The surface this nanobody covers is a mixed one: several strands that expose glutamates and hydrophobic side chains, the loops around them, and a nearby helix carrying lysines. It belongs to replication protein RepA from a Candidatus Lokiarchaeota archaeon, and the sequence used may be just one domain of that protein. Every structure and outcome here comes from computer prediction, with nothing measured in an assay.

The target: MEENRDNQKISAKRVMIKDLKKMEIGSQVQITGFVKGNIEEEKILLDDRTGEITIDIKKLKFPFKTDDLINVFAKVKPTMEGEKKLEAIFFQDMSNLNFDHFQKLYDVKKELTK

The starting nanobody: QVQLVETGGGLVQAGGSLRLSCAASGRTSSIVTMAWFRQAPGTEREFVALISRGGNTNYADSVKGRFVISRDNDKNMAYLQMNSLKSEDTAIYYCGADPFSVSPDDVEPEDYAYWGQGTQVTVSS

Predicted structure:
């Protein structure tokens, strides 16, 4: 049974992948999406229906399978080439989430905060 | 670092077909998006098509139904099959790639981190 204590200690902006390129290095984000596989044993591909993102997971246990719906807490970090990458902090199982309703609420909130 | 090289351009008569290839080398396992853009003289670089690592695609309205983008992740290749070519398709075609994320709205050149040198496509009437 996973404790919620770790989730409460991490403050991360909830974003859809379509808005992720705007996030600055050093930002902490959370992204809810479907697992689309591993790229080598060190990365996963996540698809939230607005885009796809590769997330570095190499030091973490990853107990999820293709098509599982998860939330990923990650930090935006620089690469050696000066590009952005996401490095995962931890994951949550979101299999009980109504993803369509979740996305509609996100879009409404974004519209209202223009 | 990622390097992209386009091939397959040339001269073709209107109504004809060409297949462009984009070979990626270097740190290709991080590439999420591959795309084709084109540029005619005196214009800005224009979006043509994109394909995600997961196989999702998007096309500019001007090429829908005529062009097909595909990719082979194992060979680090992207392809653009161009059918029913028109004189308006004459341009230098560039392959772009991004290692961070992809959205169907990634239709601007600044959405892509890496570019090839381009390959000329000329459609004669």
């Amino acid at each position: 049974m996973e404790e919620n204590r770790d989730n409460q200690k991490i403050s991360a902006k909830r974003v859809m992948i379509k808005d992720l390129k705007k996030m600055e290095i050093g930002s902490q984000v959370q992204i809810t999406g479907f697992v689309k596989g591993n790229i080598e044993e060190e990365k996963i591909l996540l698809d939230d229906r607005t885009g796809e993102i590769t997330i570095d997971i190499k030091k973490l246990k990853f107990p999820f399978k293709t098509d599982d719906l998860i939330n990923v807490f990650a930090k935006v970090k620089p690469t050696m080439e000066g590009e952005k990458k996401l490095e995962a902090i931890f994951f949550q199982d979101m299999s009980n989430l109504n993803f369509d309703h979740f996305q509609k609420l996100y879009d409404v909130k974004k519209e209202l905060t223009k | 670092q990622v390097q992209l090289v386009e091939t397959g351009g040339g001269l073709v008569q209107a109504g004809g077909s060409l297949r462009l290839s984009c070979a990626a080398s270097g740190r290709t396992s991080s590439i999420v998006t591959m795309a084709w853009f084109r540029q005619a003289p005196g214009t800005e670089r224009e979006f043509v098509a994109l394909i995600s690592r997961g196989g999702n695609t998007n096309y500019a309205d001007s090429v829908k139904g005529r062009f097909v983008i595909s990719r082979d992740n194992d060979k680090n290749m992207a392809y653009l099959q161009m059918n029913s070519l028109k004189s308006e398709d004459t341009a230098i075609y560039y392959c772009g790639a991004d290692p961070f994320s992809v959205s169907p709205d990634d239709v601007e050149p600044e959405d892509y981190a890496y570019w090839g040198q381009g390959t000329q496509v000329t459609v004669s009437s």

Numbering runs sequentially along each chain, with no antibody scheme. At the start, the binder's CDR3 lies across the target's I53 and reaches K21 on the helix, CDR2 gathers around the target's E52, and CDR1 and the N-terminus touch the target's E81. Each mutant is built on the best design so far, the incumbent, and compared with it.

Do the replacements R to L at position 53, D to W at 98 and D to A at 106 leave predicted affinity intact? No, it drops. In the incumbent, R53 of CDR2 rests against the target's I39 and L45, while both CDR3 aspartates form salt bridges with the target's K21. The mutant cannot be placed reliably. Stripping the lysine of both partners may be costly, but the three replacements cannot be separated.

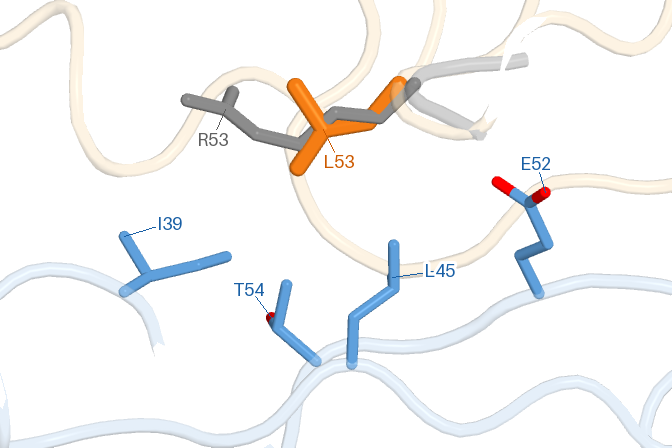
R to L at position 53 beside the target's I39, L45, E52 and T54, with the old side chain gray, the new one orange and target residues blue. In every panel, a dashed line is a polar contact in that particular model; the discussion ignores those that don't recur across predictions.

Would S to A at position 101 count as affinity-maturing in the model? No, predicted affinity stays flat. This CDR3 residue leans on the target's I53 as either serine or alanine, so the hydroxyl seems to add little.

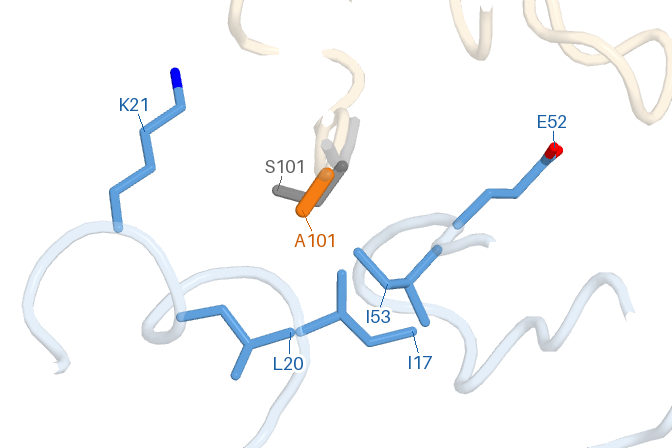
S to A at position 101, with the target's I17, L20, K21, E52 and I53.

Is predicted binding lower or higher after F to Y at position 100? Lower. F100 in CDR3 nestles among the target's L20, K21, I53, K84, K85 and L86, and with tyrosine the model finds no convincing arrangement. Those leucines, the isoleucine and the lysine stems make greasy surroundings, which probably have little room or reward for an added hydroxyl.

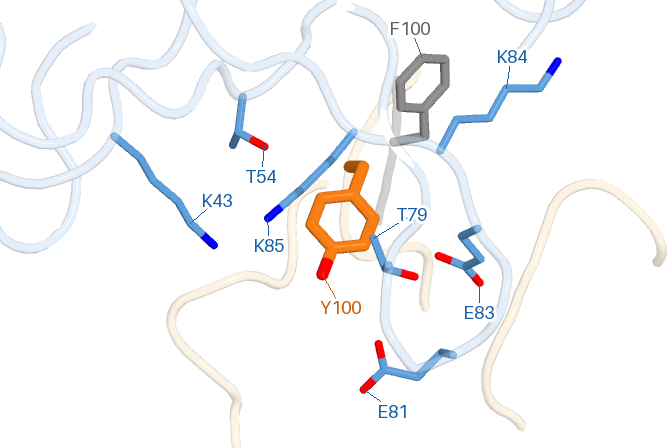
F to Y at position 100, with the target's K43, T54, T79, E81, E83, K84 and K85.

Does combining R to E at position 27, V to Y at 32 and G to H at 54 raise predicted binding? It doesn't; it lowers it. The incumbent's R27 pairs with the target's E81, V32 touches the target's E52, and the backbone of G54 hydrogen-bonds to that same glutamate. The mutant's position is uncertain. Charge reversal near E81 and crowding around E52 are both plausible causes.

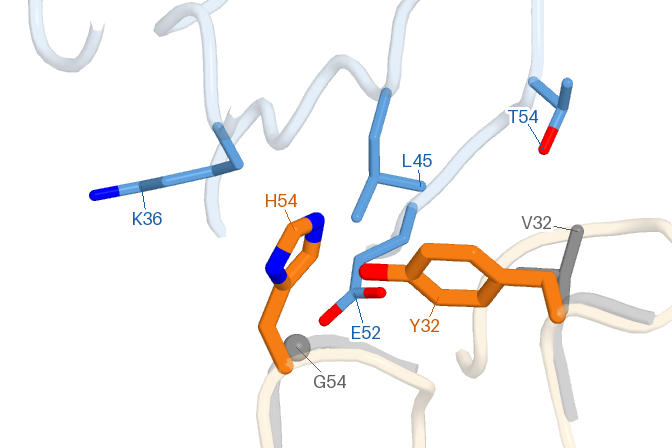
V to Y at position 32 and G to H at 54, laid onto the earlier design's pose, with the target's K36, L45, E52 and T54.

Is the mutant with D to N at position 106 predicted to bind better, worse or the same as the incumbent? About the same. The salt bridge to the target's K21 fades to a glancing contact, while the binder's S29 picks up the target's E40. This bridge looks dispensable, perhaps because the binder's D98 also serves the lysine.

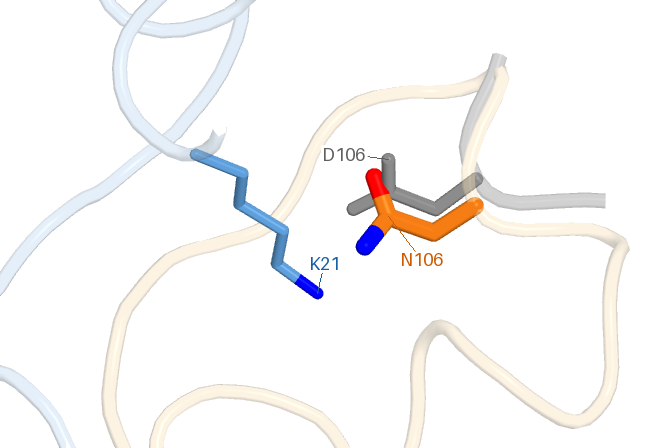
D to N at position 106, with the target's K21.

Does V to I at position 32 leave predicted affinity intact? Yes, it is intact. The longer CDR1 side chain keeps the target's E52 and also reaches T54, but the binder's R53 loses the target's L45. One contact seems to be traded for another.

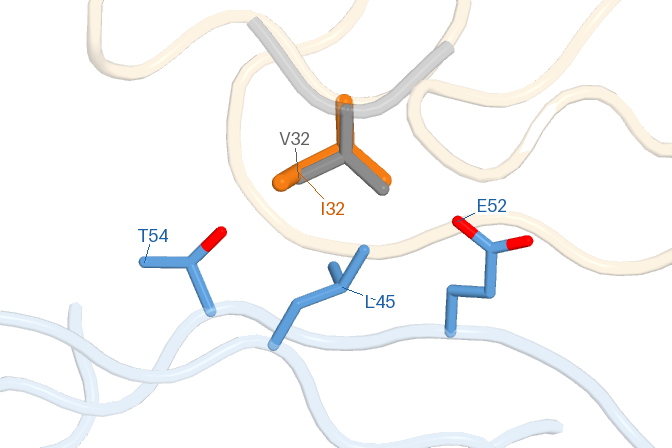
V to I at position 32, with the target's L45, E52 and T54.

Would R to K at position 53 mature the predicted affinity? No, it stays flat. Arginine lies against the target's I39 and L45, whereas lysine only grazes them and E52. The binder's S52 also stops packing against that glutamate. Since looser contact costs nothing evident, this patch may be a minor contributor.

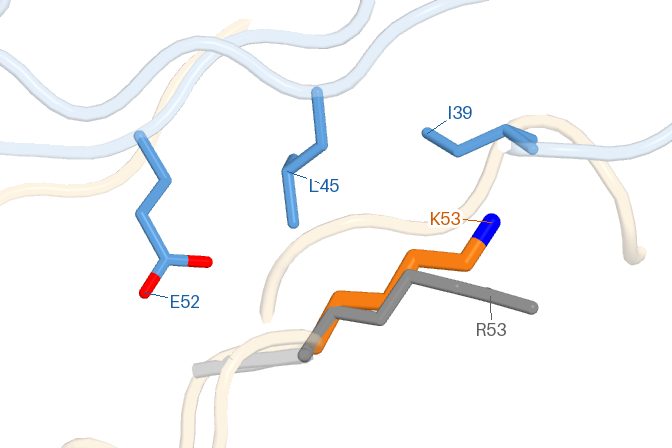
R to K at position 53, with the target's I39, L45 and E52.

Is modelled binding lower or higher after G to N at position 55? Neither; it is essentially the same. Both residues merely brush the target's E52, so this CDR2 position appears too peripheral for the new amide to matter.

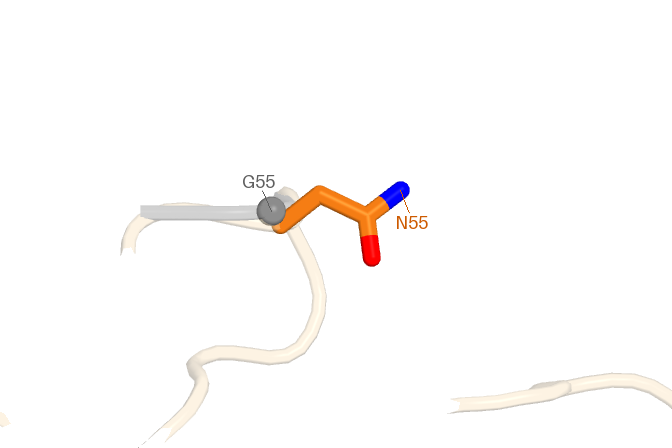
G to N at position 55, with no target residue close enough to be drawn.

Does A to Y at position 113 raise predicted binding? It does. Alanine, late in CDR3, hardly reaches the target's E83. Tyrosine packs against it and hydrogen-bonds to the backbone of the target's E81, and the binder's S101 gains a backbone hydrogen bond with the target's K21. A long ring with a polar tip seems well suited to bridging this gap. The mutant becomes the incumbent.

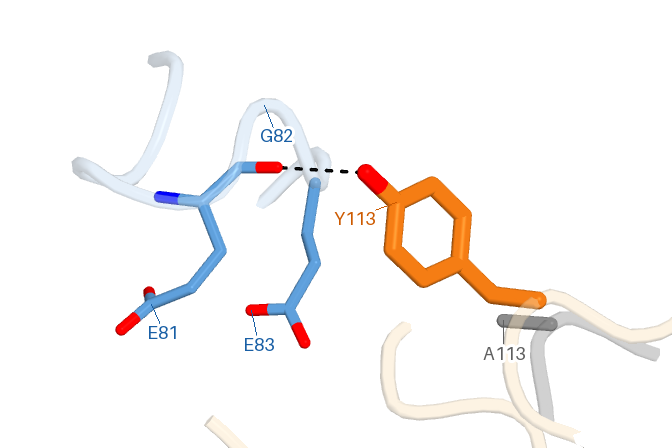
A to Y at position 113, with the target's E81, G82 and E83.

Is the mutant with V to Y at position 102 better, worse or the same in predicted binding? Better. Valine in CDR3 touches the target's E52 and makes a backbone-to-backbone hydrogen bond with it. Tyrosine keeps both and spreads onto the target's G51, where the lack of a side chain plausibly lets a ring lie close. The binder's S101 gives up its bond to K21 and S52 its packing on E52, yet Y102 joins Y113 in the incumbent.

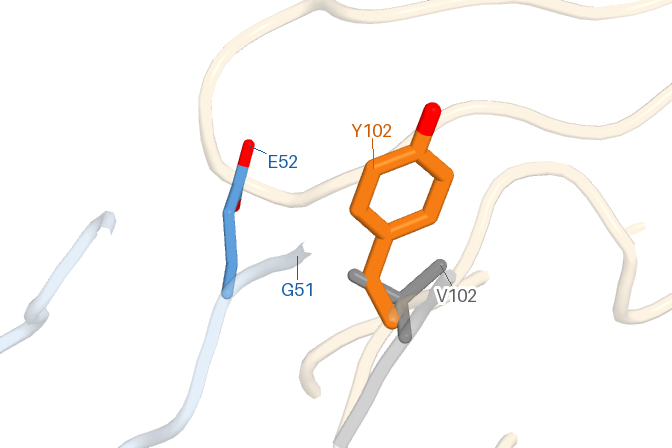
V to Y at position 102, with the target's G51 and E52.

Does Y to R at position 102 leave predicted affinity intact? No, it drops sharply. Arginine might seem a natural partner for the target's E52, but the tyrosine's contacts with G51 and E52 give way to a complex the model cannot settle on. Since valine also serves here, the site probably favors nonpolar packing over a flexible, charged chain.

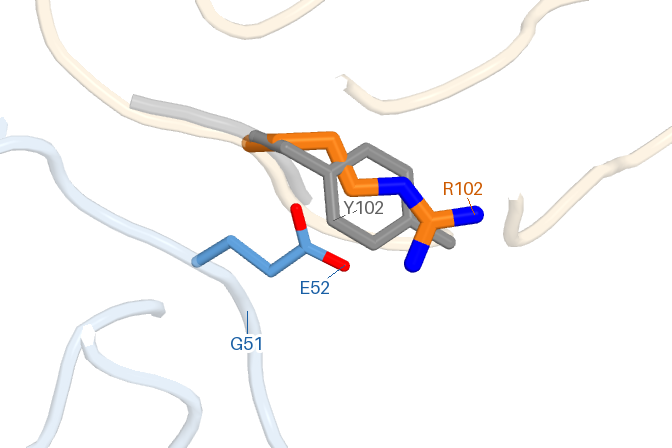
Y to R at position 102, with the target's G51 and E52.

Would S to R at position 101, Y to E at 102 and D to N at 106 together mature the predicted affinity? No, they erode it badly, leaving no dependable pose. Arginine replaces a small residue close to the target's I17, I53 and positively charged K21, while glutamate replaces the ring beside the target's acidic E52. Either could repel. N106 was harmless alone in an earlier design, making it the least likely culprit.

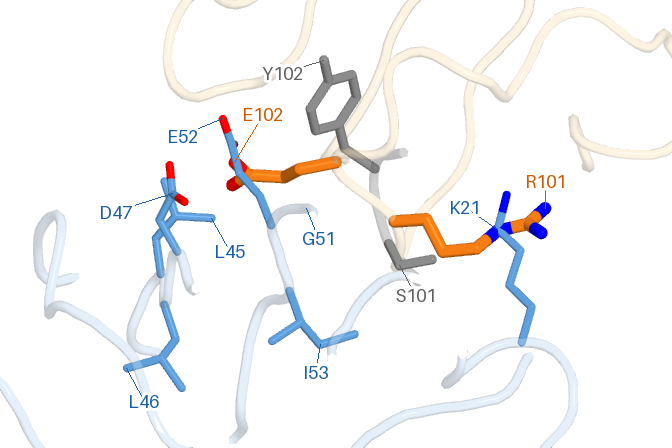
S to R at position 101 and Y to E at 102, laid onto the earlier design's pose, with the target's K21, L45, L46, D47, G51, E52 and I53.

Is predicted binding lower or higher after S to H at position 29, G to D at 55 and Y to E at 102? Much lower, and the binder's placement is again unclear. The incumbent's S29 only skims the target's I39, E40 and K43, and G55 skims E52. Glutamate at 102 is shared with the previous mutant, which casts suspicion on it without isolating it. D55 also adds negative charge near the target's E52.

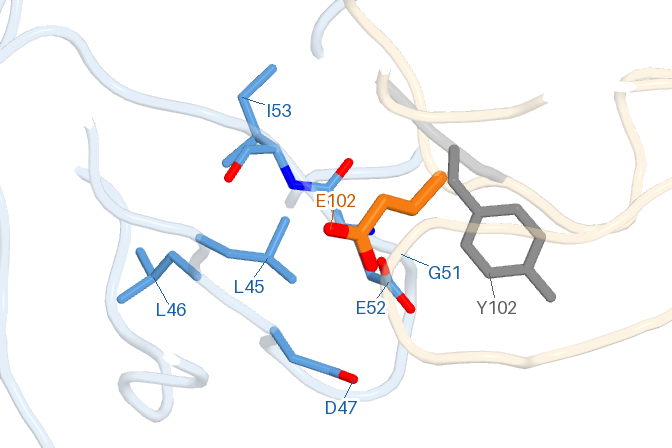
Y to E at position 102, laid onto the earlier design's pose, with the target's L45, L46, D47, G51, E52 and I53.

Does F to I at position 100 raise predicted binding? It does. Isoleucine gives up the target's L20, K21, K84 and L86, keeps I53 and K85, and adds E83. Its backbone now hydrogen-bonds with the target's T54, including a main-chain pairing. The smaller, branched side chain may let CDR3 settle closer to that strand.

The change spreads: the binder's S30 meets the target's I39, S101 presses on I53, and Y113 bonds to the backbone of K84. Meanwhile the binder's R27 loses its salt bridge to E81, V32 leaves T54, and R53 leaves I39. I100 is carried forward.

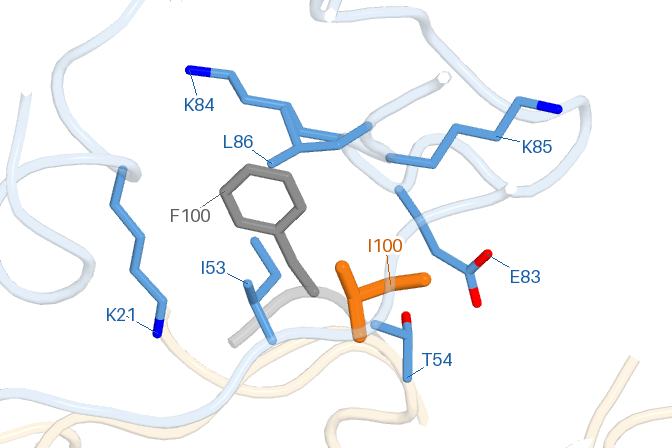
F to I at position 100, with the target's K21, I53, T54, E83, K84, K85 and L86.

Is the mutant with Y to W at position 114 predicted to be better, worse or the same as the incumbent? Far worse. Y114, at the end of CDR3, lies against the target's E81 and E83 and hydrogen-bonds to E83. With tryptophan, no trustworthy complex emerges. The bulkier ring lacks the hydroxyl and probably cannot reproduce that bond.

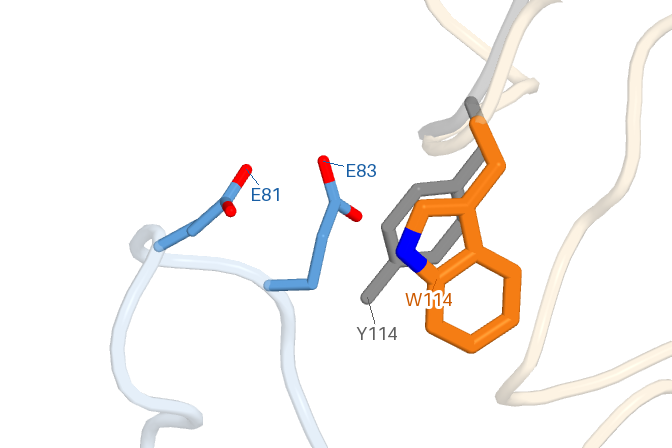
Y to W at position 114, with the target's E81 and E83.

Do S to T at position 29, T to A at 33 and G to S at 54 leave predicted affinity intact? No, it actually increases. Neither T29 nor A33 in CDR1 holds a steady contact with the target. S54 keeps glycine's backbone hydrogen bond to the target's E52 and adds one from its side chain. The binder's R53 also regains the target's I39, while Y113 slips off G82. The serine is the most visible explanation, though it is never tested alone, and all three replacements enter the incumbent.

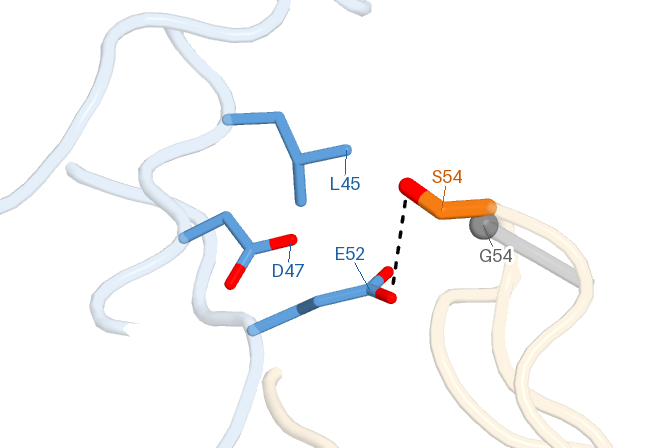
G to S at position 54, with the target's L45, D47 and E52.

Would S to L at position 101, V to N at 107 and Y to W at 114 be affinity-maturing in the model? No, they erode predicted affinity. Leucine extends from the target's I53 to I17 and L20, and position 107 has no lasting contact either way. W114, however, loses the target's E83 and only grazes E81. The binder's I100 also drops a hydrogen bond to T54, and at the target's K21, D98 loses its salt bridge while D111 swaps a backbone bond for one. The extra hydrophobic contact apparently cannot cover the losses.

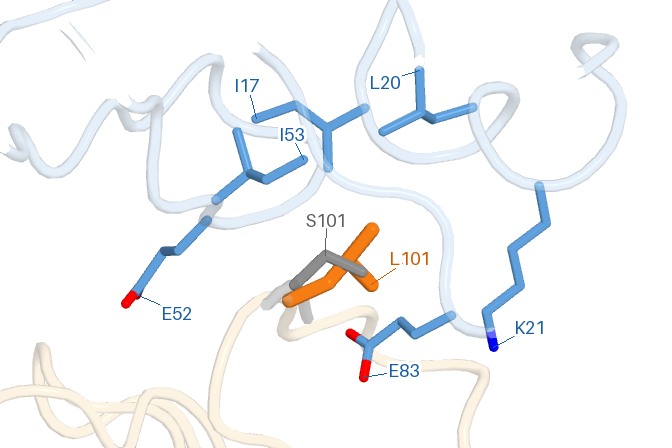
S to L at position 101, with the target's I17, L20, K21, E52, I53 and E83.

Is predicted binding lower or higher after Y to W at position 114 alone, on this incumbent? Much lower. Tryptophan rests on the target's E81 but forfeits both the packing and the hydrogen bond with E83, which supports the idea that tyrosine's grip there matters. The previous mutant fell less far, so L101, N107 or both may soften the damage.

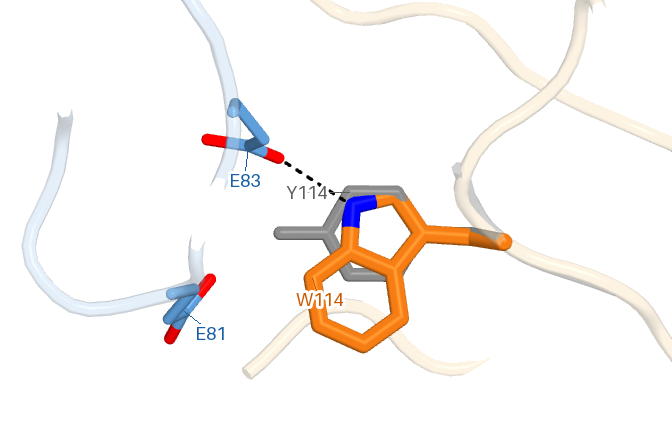
Y to W at position 114, with the target's E81 and E83.

The best design overall therefore carries T29, A33, S54, I100, Y102 and Y113. It is predicted to bind far better than the start, and its modelled interface is confident.

Its sequence: QVQLVETGGGLVQAGGSLRLSCAASGRTTSIVAMAWFRQAPGTEREFVALISRSGNTNYADSVKGRFVISRDNDKNMAYLQMNSLKSEDTAIYYCGADPISYSPDDVEPEDYYYWGQGTQVTVSS

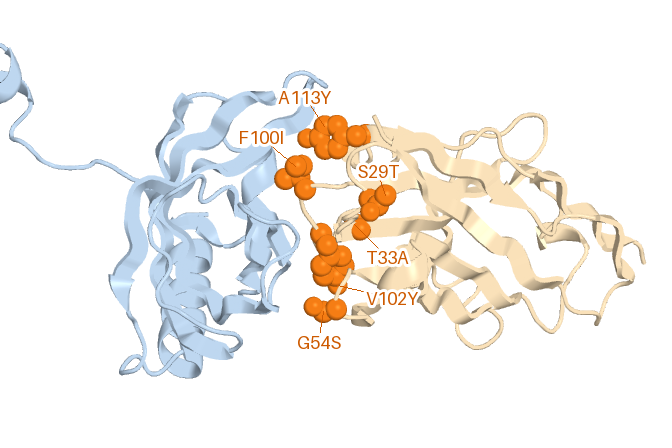
The whole final complex, with the target pale blue, the binder pale orange and the side chains that differ from the start as orange spheres.

The predictions favor a binder whose CDR3 pairs with the target's strand from E52 to T54. That calls for a branched hydrophobic residue at binder position 100, against the target's I53, and an uncharged ring at 102, over G51 and E52. Tyrosines at 113 and 114 suit the target's E83, with the latter supplying a hydrogen bond. In CDR2, the small polar S52, S54 and N56 surround the target's E52 with hydrogen bonds. The target's K21 keeps acidic partners in D98 and D106, although the second can be neutralized at no clear cost, and positions 32, 53, 55 and 101 accept modest changes.

What the predictions disfavor is tyrosine at 100, tryptophan at 114 and arginine at 102. On the weaker evidence of combined replacements, they also argue against glutamate at 102 and against removing both aspartates that face K21. Charged as this surface is, the modelled gains come from uncharged side chains that fit closely and make well-placed hydrogen bonds.